Engineer: How does a nanobody grip a patch where charged side chains sit among glycines and a proline, with little greasy surface to bury? The target is an extracellular endo-alpha-(1->5)-L-arabinanase C-terminal domain-containing protein from Luteitalea.

Target sequence: MRQKLSMIAAVLAFAVASLHAADVTGKWTAQVAGRDGQTREQTFTLKADGEKLTGTTSGMQGGADVEIKDGTVKGDDIAFTVVRSFQGQEVKILYKGKVSAGEIKFTSQREGGEPREFTAKRVTS

Starting nanobody: QVQLQESGGGLVQAGGSLRLSCAASGTIGTIIYAGWYRQAPGKQREWVAGILSSGSLYYADFVKGRFTISRDNAKNTVFLQMNSLKPEDTAVYYCNRRYYYNGQYFDPWGKGTQVTVSS

The two are predicted to dock like this:
Amino acid sequence: MRQKLSMIAAVLAFAVASLHAADVTGKWTAQVAGRDGQTREQTFTLKADGEKLTGTTSGMQGGADVEIKDGTVKGDDIAFTVVRSFQGQEVKILYKGKVSAGEIKFTSQREGGEPREFTAKRVTS
Amino acid sequence: QVQLQESGGGLVQAGGSLRLSCAASGTIGTIIYAGWYRQAPGKQREWVAGILSSGSLYYADFVKGRFTISRDNAKNTVFLQMNSLKPEDTAVYYCNRRYYYNGQYFDPWGKGTQVTVSS
């Protein structure tokens, strides 16, 4: 009786950690509003390893993908920073996301700027 | 199209308060974002505060704790309560909205209201 209780507790702890790590790992795509009234595609390739989140996001206008920095996973919440260079100036953009089935609801905000909201969907093929 | 009109600016002494209003009129779509910006003479326009459709509130670091953004959806009006005003808050304050209507995004600006804080 007591040995079964110990195994059940260990399995539950292991399963919880694995589920949260697996839910965000993968490729995601979003249509993000531009200043000209049109949308552009932004992609994210994310990998969770415990509470650490790594990955890349699409570059501007066909540029190379940009590595995310300081990525974290806490339950369904993720956060990371992207640094982009524009005309010799570094711009830091904070991303926060809430992960659910097939979707990440993102908020992004550049330093000193307004927040933006968008939804990314998991790429399945 | 949506037109935005700010009101509530004026002259106030340091430590005082003002409440800015931004009324929207015209065709109203799905509201995504509403926010306040300011521009002092010789400076670039800077973001002050914003509210997303989710109801989440955001503030620039320099005004956090002194200003409160709020919204009355029935009147299509956004407010900025400005307390503990400092001379450095002197600027023209603009409201901005981002909305979605008939397949397109729009982000109109108001004409601005002057806030002057004397020492």

Analyst: The structures and binding effects are computed rather than measured, so they may be mistaken. Numbering runs sequentially along each chain, without an antibody scheme. Every change is in the binder, and each mutant builds on the baseline, the best design so far.

Engineer: What happens with Y to P at position 33 and Y to Q at position 58?

Analyst: The predicted effect is strongly negative. Y33 in CDR1 rests against target E114 and P115, while Y58 in CDR2 covers target T107 and P115. With both rings gone, no reliable binding pose emerges, perhaps because the target proline loses much of its cover.

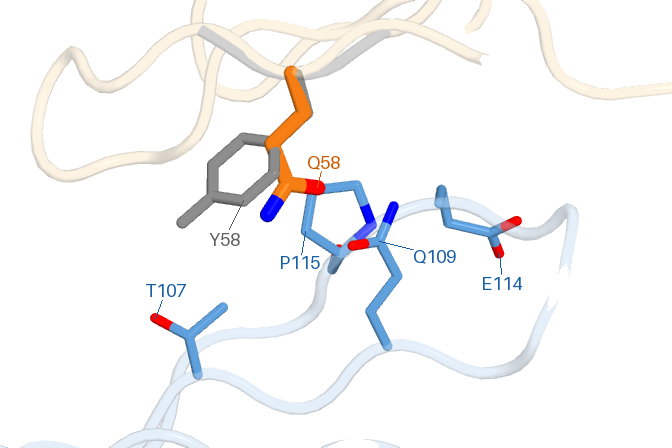
Y to Q at position 58, overlaid on the baseline pose near target T107 and P115, with the old side chain gray, the new orange and target residues blue. Dashes in these pictures mark polar contacts in a single prediction; the description keeps to bonds found in a majority of the models.

Engineer: And L to G at position 52 with D to W at position 107?

Analyst: That is computed to be unfavorable. L52 in CDR2 lies against target P115 and E117, whereas glycine only grazes E117. The CDR3 tryptophan reaches target R35 and R116, and binder S53 and Y58 gain hydrogen bonds to E117 as S54 loses its own. The gains apparently fail to repay the losses.

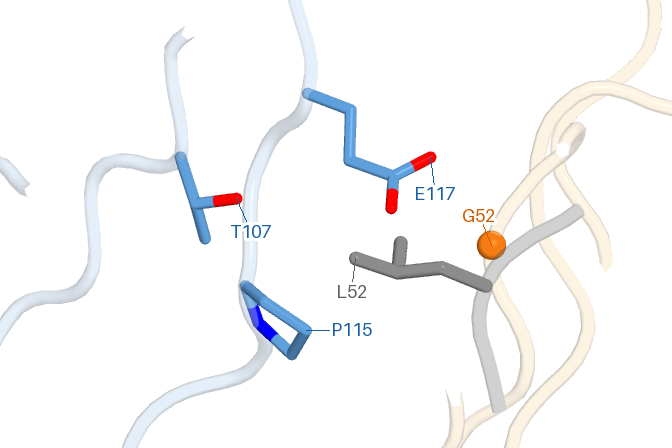
L to G at position 52, beside target T107, P115 and E117.

Engineer: What about Y to M at position 33, L to R at position 52 and Y to Q at position 105?

Analyst: The predicted effect is negative and large. The old residues cover target E114, P115 and E117 and, through Y105 in CDR3, target A33 and T39. The mutant cannot be placed reliably, and no single change can be blamed.

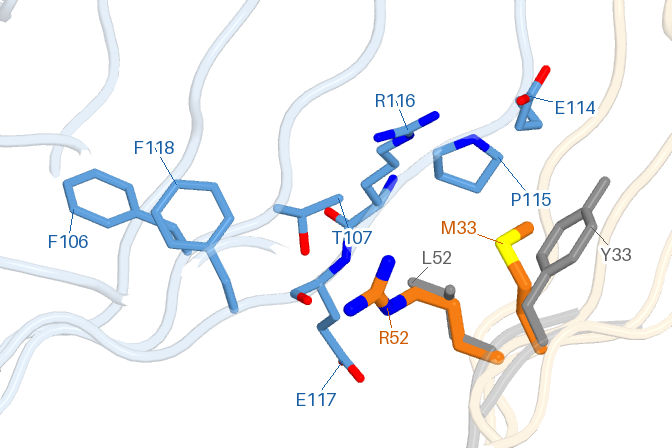
L to R at position 52 and Y to M at position 33, overlaid on the baseline pose near target E114, P115 and E117.

Engineer: Suppose we take Y to F at position 33 and Y to L at position 58.

Analyst: This is computed to be highly unfavorable, with no dependable pose. Both tyrosines flank target P115. Phenylalanine drops only a hydroxyl and leucine gives up a flat ring, so either loss, or both, could matter.

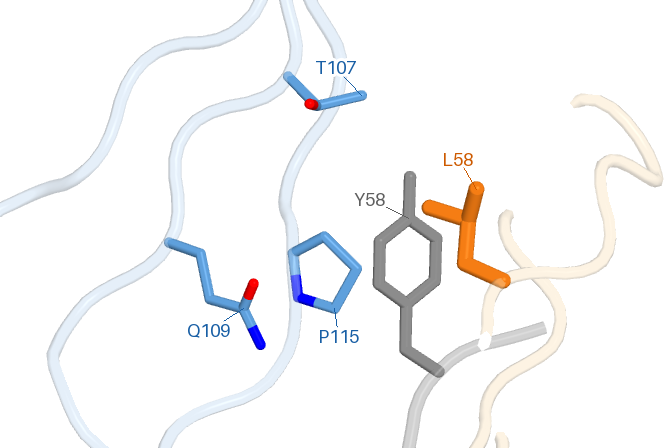
Y to L at position 58, near target T107, Q109 and P115.

Engineer: How about Y to F at position 58, R to K at position 98 and D to A at position 107?

Analyst: The predicted effect is positive, and all three enter the baseline. F58 keeps the contacts with target T107 and P115. In CDR3, R98 only brushes target A33, but K98 forms a salt bridge with target E114; binder position 107 has no lasting contact either way. Binder S53 and S54 gain backbone hydrogen bonds to target E117, and L52 reaches target R116, while Y105 leaves A33. The charge pair is a plausible contributor, though it is not isolated.

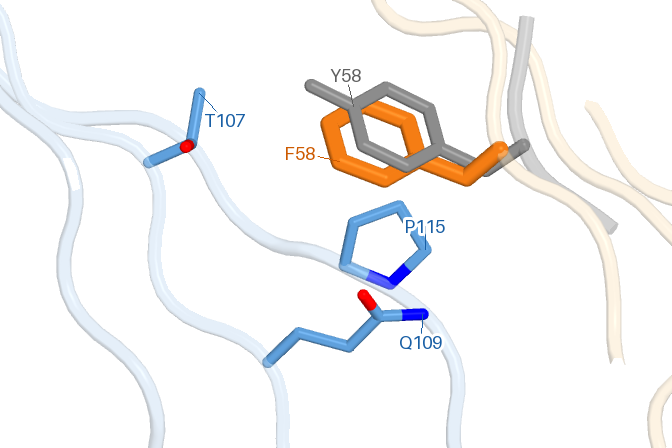
Y to F at position 58, near target T107, Q109 and P115.

Engineer: What follows from S to K at position 53 and Y to A at position 105?

Analyst: The predicted effect is about neutral, so the baseline stays. K53 loses serine's side-chain hydrogen bond to target E117 but keeps the backbone one. Y105 now leans on target D36 and G37, while alanine scarcely reaches G37. Both old side chains seem dispensable, unless the changes offset each other.

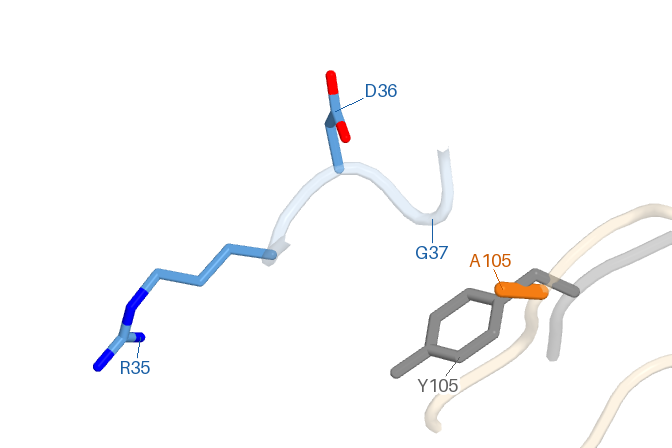
Y to A at position 105, beside target R35, D36 and G37.

Engineer: And Y to M at position 33, L to H at position 52 and Y to N at position 100?

Analyst: Together they are computed to be very unfavorable. They replace two residues touching target P115, plus a CDR3 tyrosine that hydrogen bonds to the backbone of target G37. Without a trustworthy pose, the new contacts are unknown.

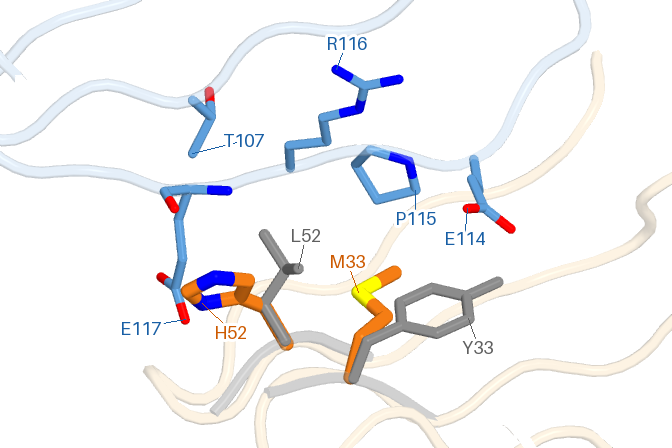
L to H at position 52 and Y to M at position 33, overlaid on the baseline pose near target E114 through E117.

Engineer: What of L to T at position 52 with S to Y at position 53?

Analyst: Here the predicted effect is negative. T52 keeps target P115 and hydrogen bonds to E117, but loses R116. Y53 gives up both of serine's bonds to E117, which may outweigh the new one.

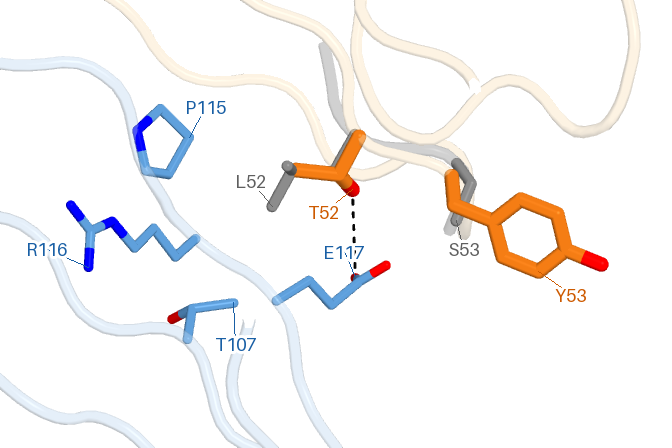
L to T at position 52 and S to Y at position 53, near target P115, R116 and E117.

Engineer: Consider L to I at position 52, S to D at position 53 and Y to R at position 105.

Analyst: That mutant is computed to be strongly unfavorable. I52 loses target R116, and R105 touches target A33 in place of D36 and G37. Binder positions 53 and 54 lose all their hydrogen bonds to target E117, plausibly because aspartate repels the glutamate.

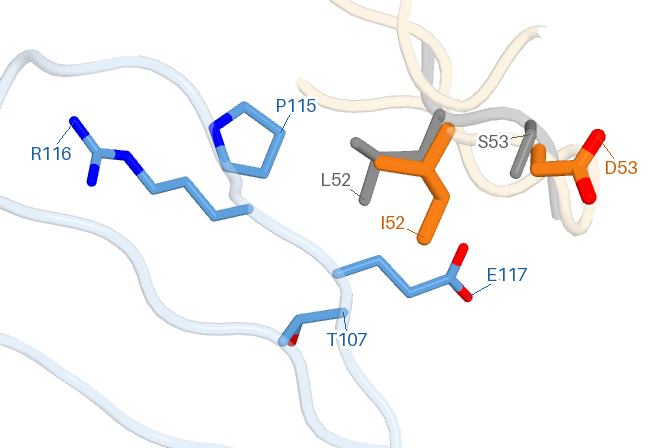
L to I at position 52 and S to D at position 53, near target P115, R116 and E117.

Engineer: How does S to A at position 54 fare with Q to Y at position 104?

Analyst: Its predicted effect is negative. S54 bonds to target E117 through both backbone and side chain, while alanine hardly meets it. Position 104 in CDR3 makes no stable contact before or after, so the missing hydroxyl is the likelier cause.

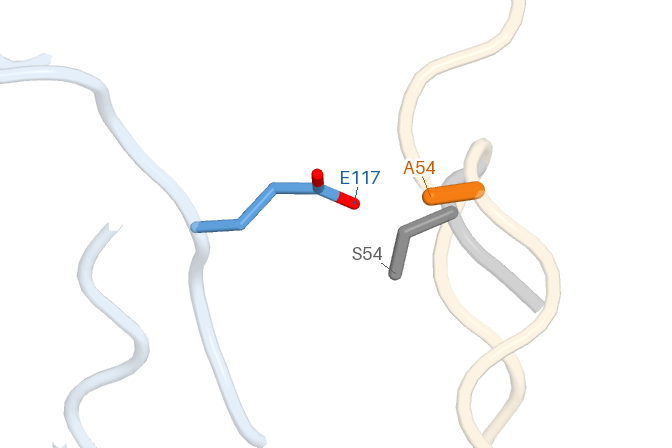
S to A at position 54, beside target E117.

Engineer: And I to V at position 32 with S to R at position 53?

Analyst: The pair is computed to be favorable and joins the baseline. Either residue at position 32, in CDR1, only skims target E117. R53 retains the backbone bond to E117 and loses the side-chain one. The contacts do not explain the gain, although positive charge near a glutamate might help; the earlier lysine mutant, with a different partner change, shows no gain.

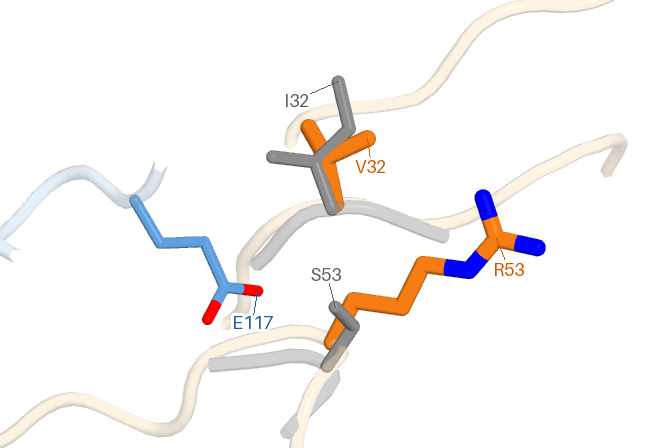
S to R at position 53 and I to V at position 32, beside target E117.

Engineer: What about Y to Q at position 33 and Y to D at position 100?

Analyst: A large negative effect is predicted, and the pose becomes uncertain. Glutamine lacks the ring that lies on target E114 and P115, and aspartate may be too short to reproduce the bond to target G37.

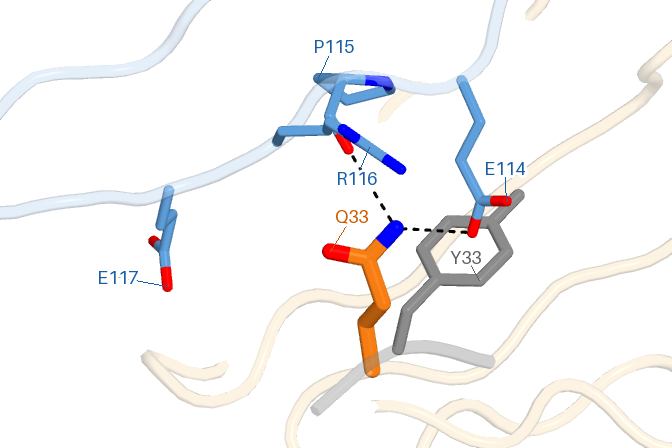
Y to Q at position 33, near target E114 through E117.

Engineer: Take Y to K at position 33, S to G at position 54 and K to A at position 98.

Analyst: These are computed to be highly unfavorable. They remove a ring against target P115, a hydroxyl bonded to E117 and the lysine paired with E114. No credible pose shows the new lysine taking over.

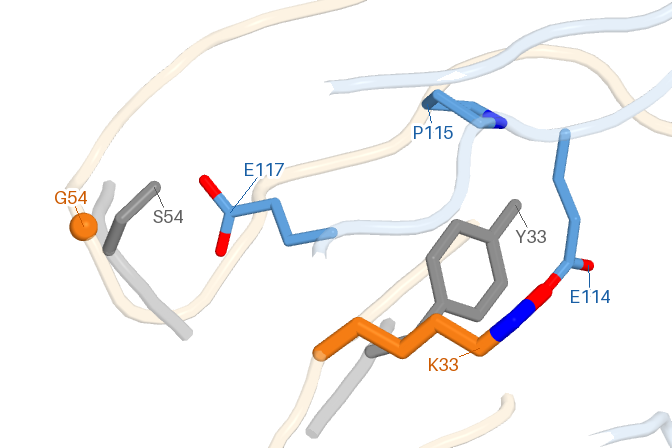
Y to K at position 33 and S to G at position 54, near target E114, P115 and E117.

Engineer: What if we swap residues, with L to F at position 52 and F to L at position 58?

Analyst: The predicted effect is sharply negative, with no settled pose. L52 fits along target P115 through E117, and F58 over T107 and P115. The composition is unchanged, which suggests that shape at each position matters beyond greasiness.

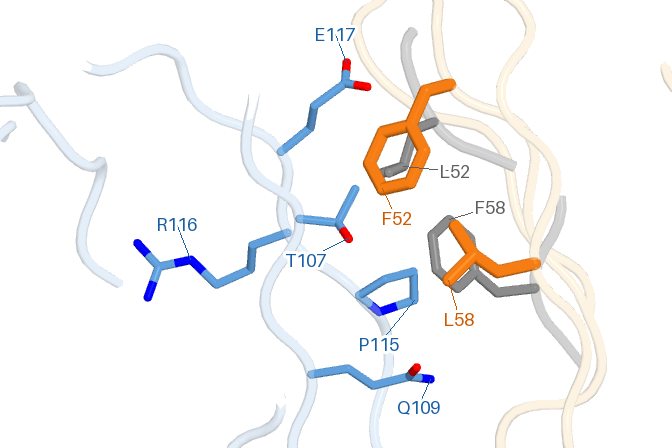
L to F at position 52 and F to L at position 58, near target T107, P115 and E117.

Engineer: And V to H at position 32, Y to N at position 33 and S to R at position 54?

Analyst: The combination is computed to be very unfavorable, and its placement is unreliable. V32 has little contact to lose, so suspicion falls more on losing Y33 against target P115 and the S54 hydroxyl at target E117.

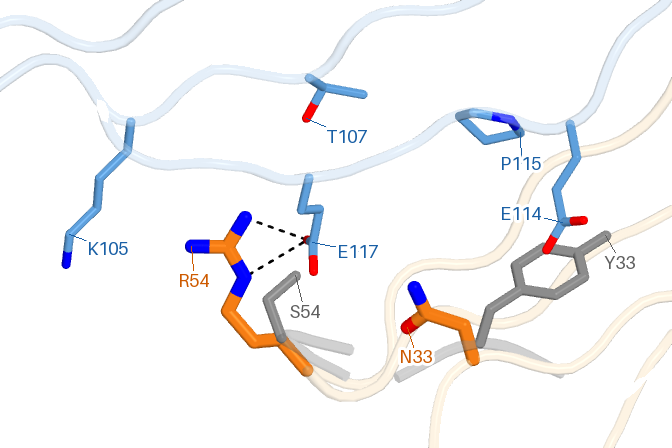
S to R at position 54 and Y to N at position 33, near target E114, P115 and E117.

Engineer: How about Y to P at position 33, S to G at position 54 and Y to F at position 105?

Analyst: Their predicted effect is strongly negative, leaving no clear pose. Phenylalanine preserves the ring that meets target D36 and G37. Proline and glycine remove side chains touching target E114, P115 and E117, and may also reshape the binder's loops.

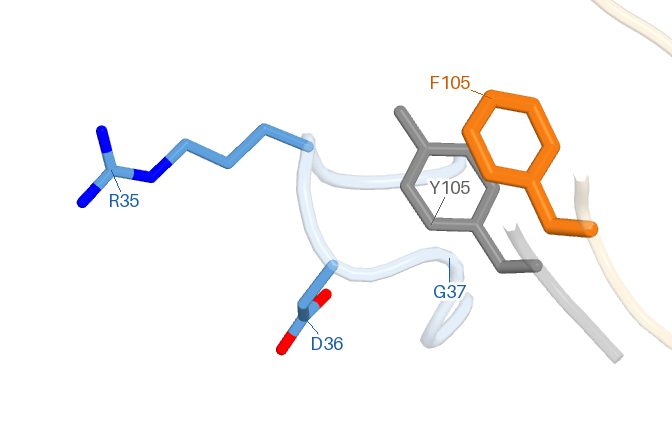
Y to F at position 105, beside target R35, D36 and G37.

Engineer: What comes of F to H at position 58, N to D at position 96 and K to S at position 98?

Analyst: It is computed to be markedly unfavorable, without a convincing pose. Histidine is more polar than the ring covering target T107 and P115. Serine removes the salt bridge to target E114, and replacing N96, a CDR3 residue that grazes E114, with an acid could add repulsion.

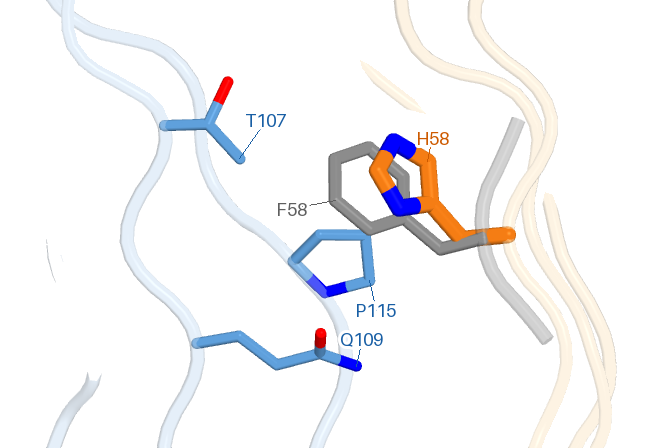
F to H at position 58, near target T107, Q109 and P115.

Engineer: And L to W at position 52 with F to D at position 58?

Analyst: The effect is predicted to be negative, and the binder sits differently. W52 leaves target P115 and E117 to lie against A33, G34, R35 and R116. D58 trades target T107 and P115 for a salt bridge with R35, apparently a poor exchange.

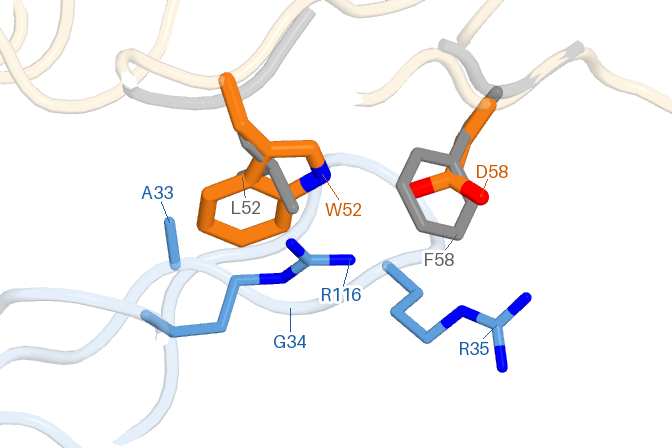
L to W at position 52 and F to D at position 58, with the old binder overlaid on the new pose near target A33, G34, R35 and R116.

Engineer: Which design comes out best overall?

Analyst: The one carrying I to V at position 32, S to R at position 53, Y to F at position 58, R to K at position 98 and D to A at position 107. It is computed to be far more favorable than the start, with a confidently modelled interface.

Final sequence: QVQLQESGGGLVQAGGSLRLSCAASGTIGTIVYAGWYRQAPGKQREWVAGILRSGSLFYADFVKGRFTISRDNAKNTVFLQMNSLKPEDTAVYYCNRKYYYNGQYFAPWGKGTQVTVSS

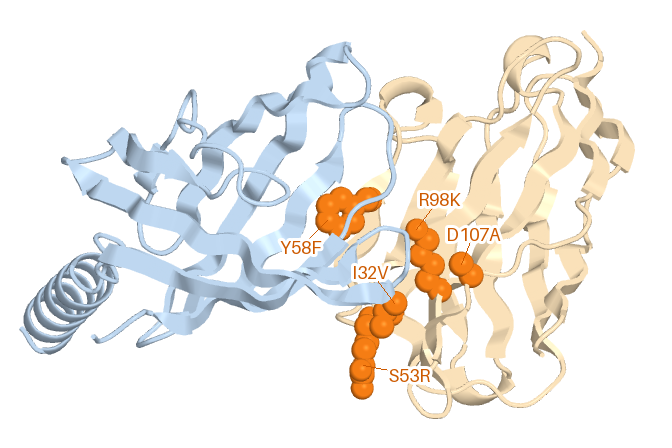
The whole final complex, with the target pale blue, the binder pale orange and side chains that differ from the start as orange spheres.

Engineer: So what does this target want from a binder?

Analyst: The predictions favor enclosing target P115 with binder Y33, framework W47, L52 and a phenyl ring at position 58. They favor polar partners for the flanking glutamates: K98 and framework Y37 for target E114, and the S54 hydroxyl plus the backbone at positions 53 and 54 for target E117. Position 53 accommodates serine, lysine or arginine. Binder Y100 and Y105 meet the target around G37, though Y105 seems less important.

The predictions disfavor acids near those glutamates, removing the S54 hydroxyl, reshaping L52, and polar or aliphatic replacements for F58. Every mutant lacking Y33 loses its reliable pose. Each mutant carries several changes, however, so these preferences for single positions remain inferences.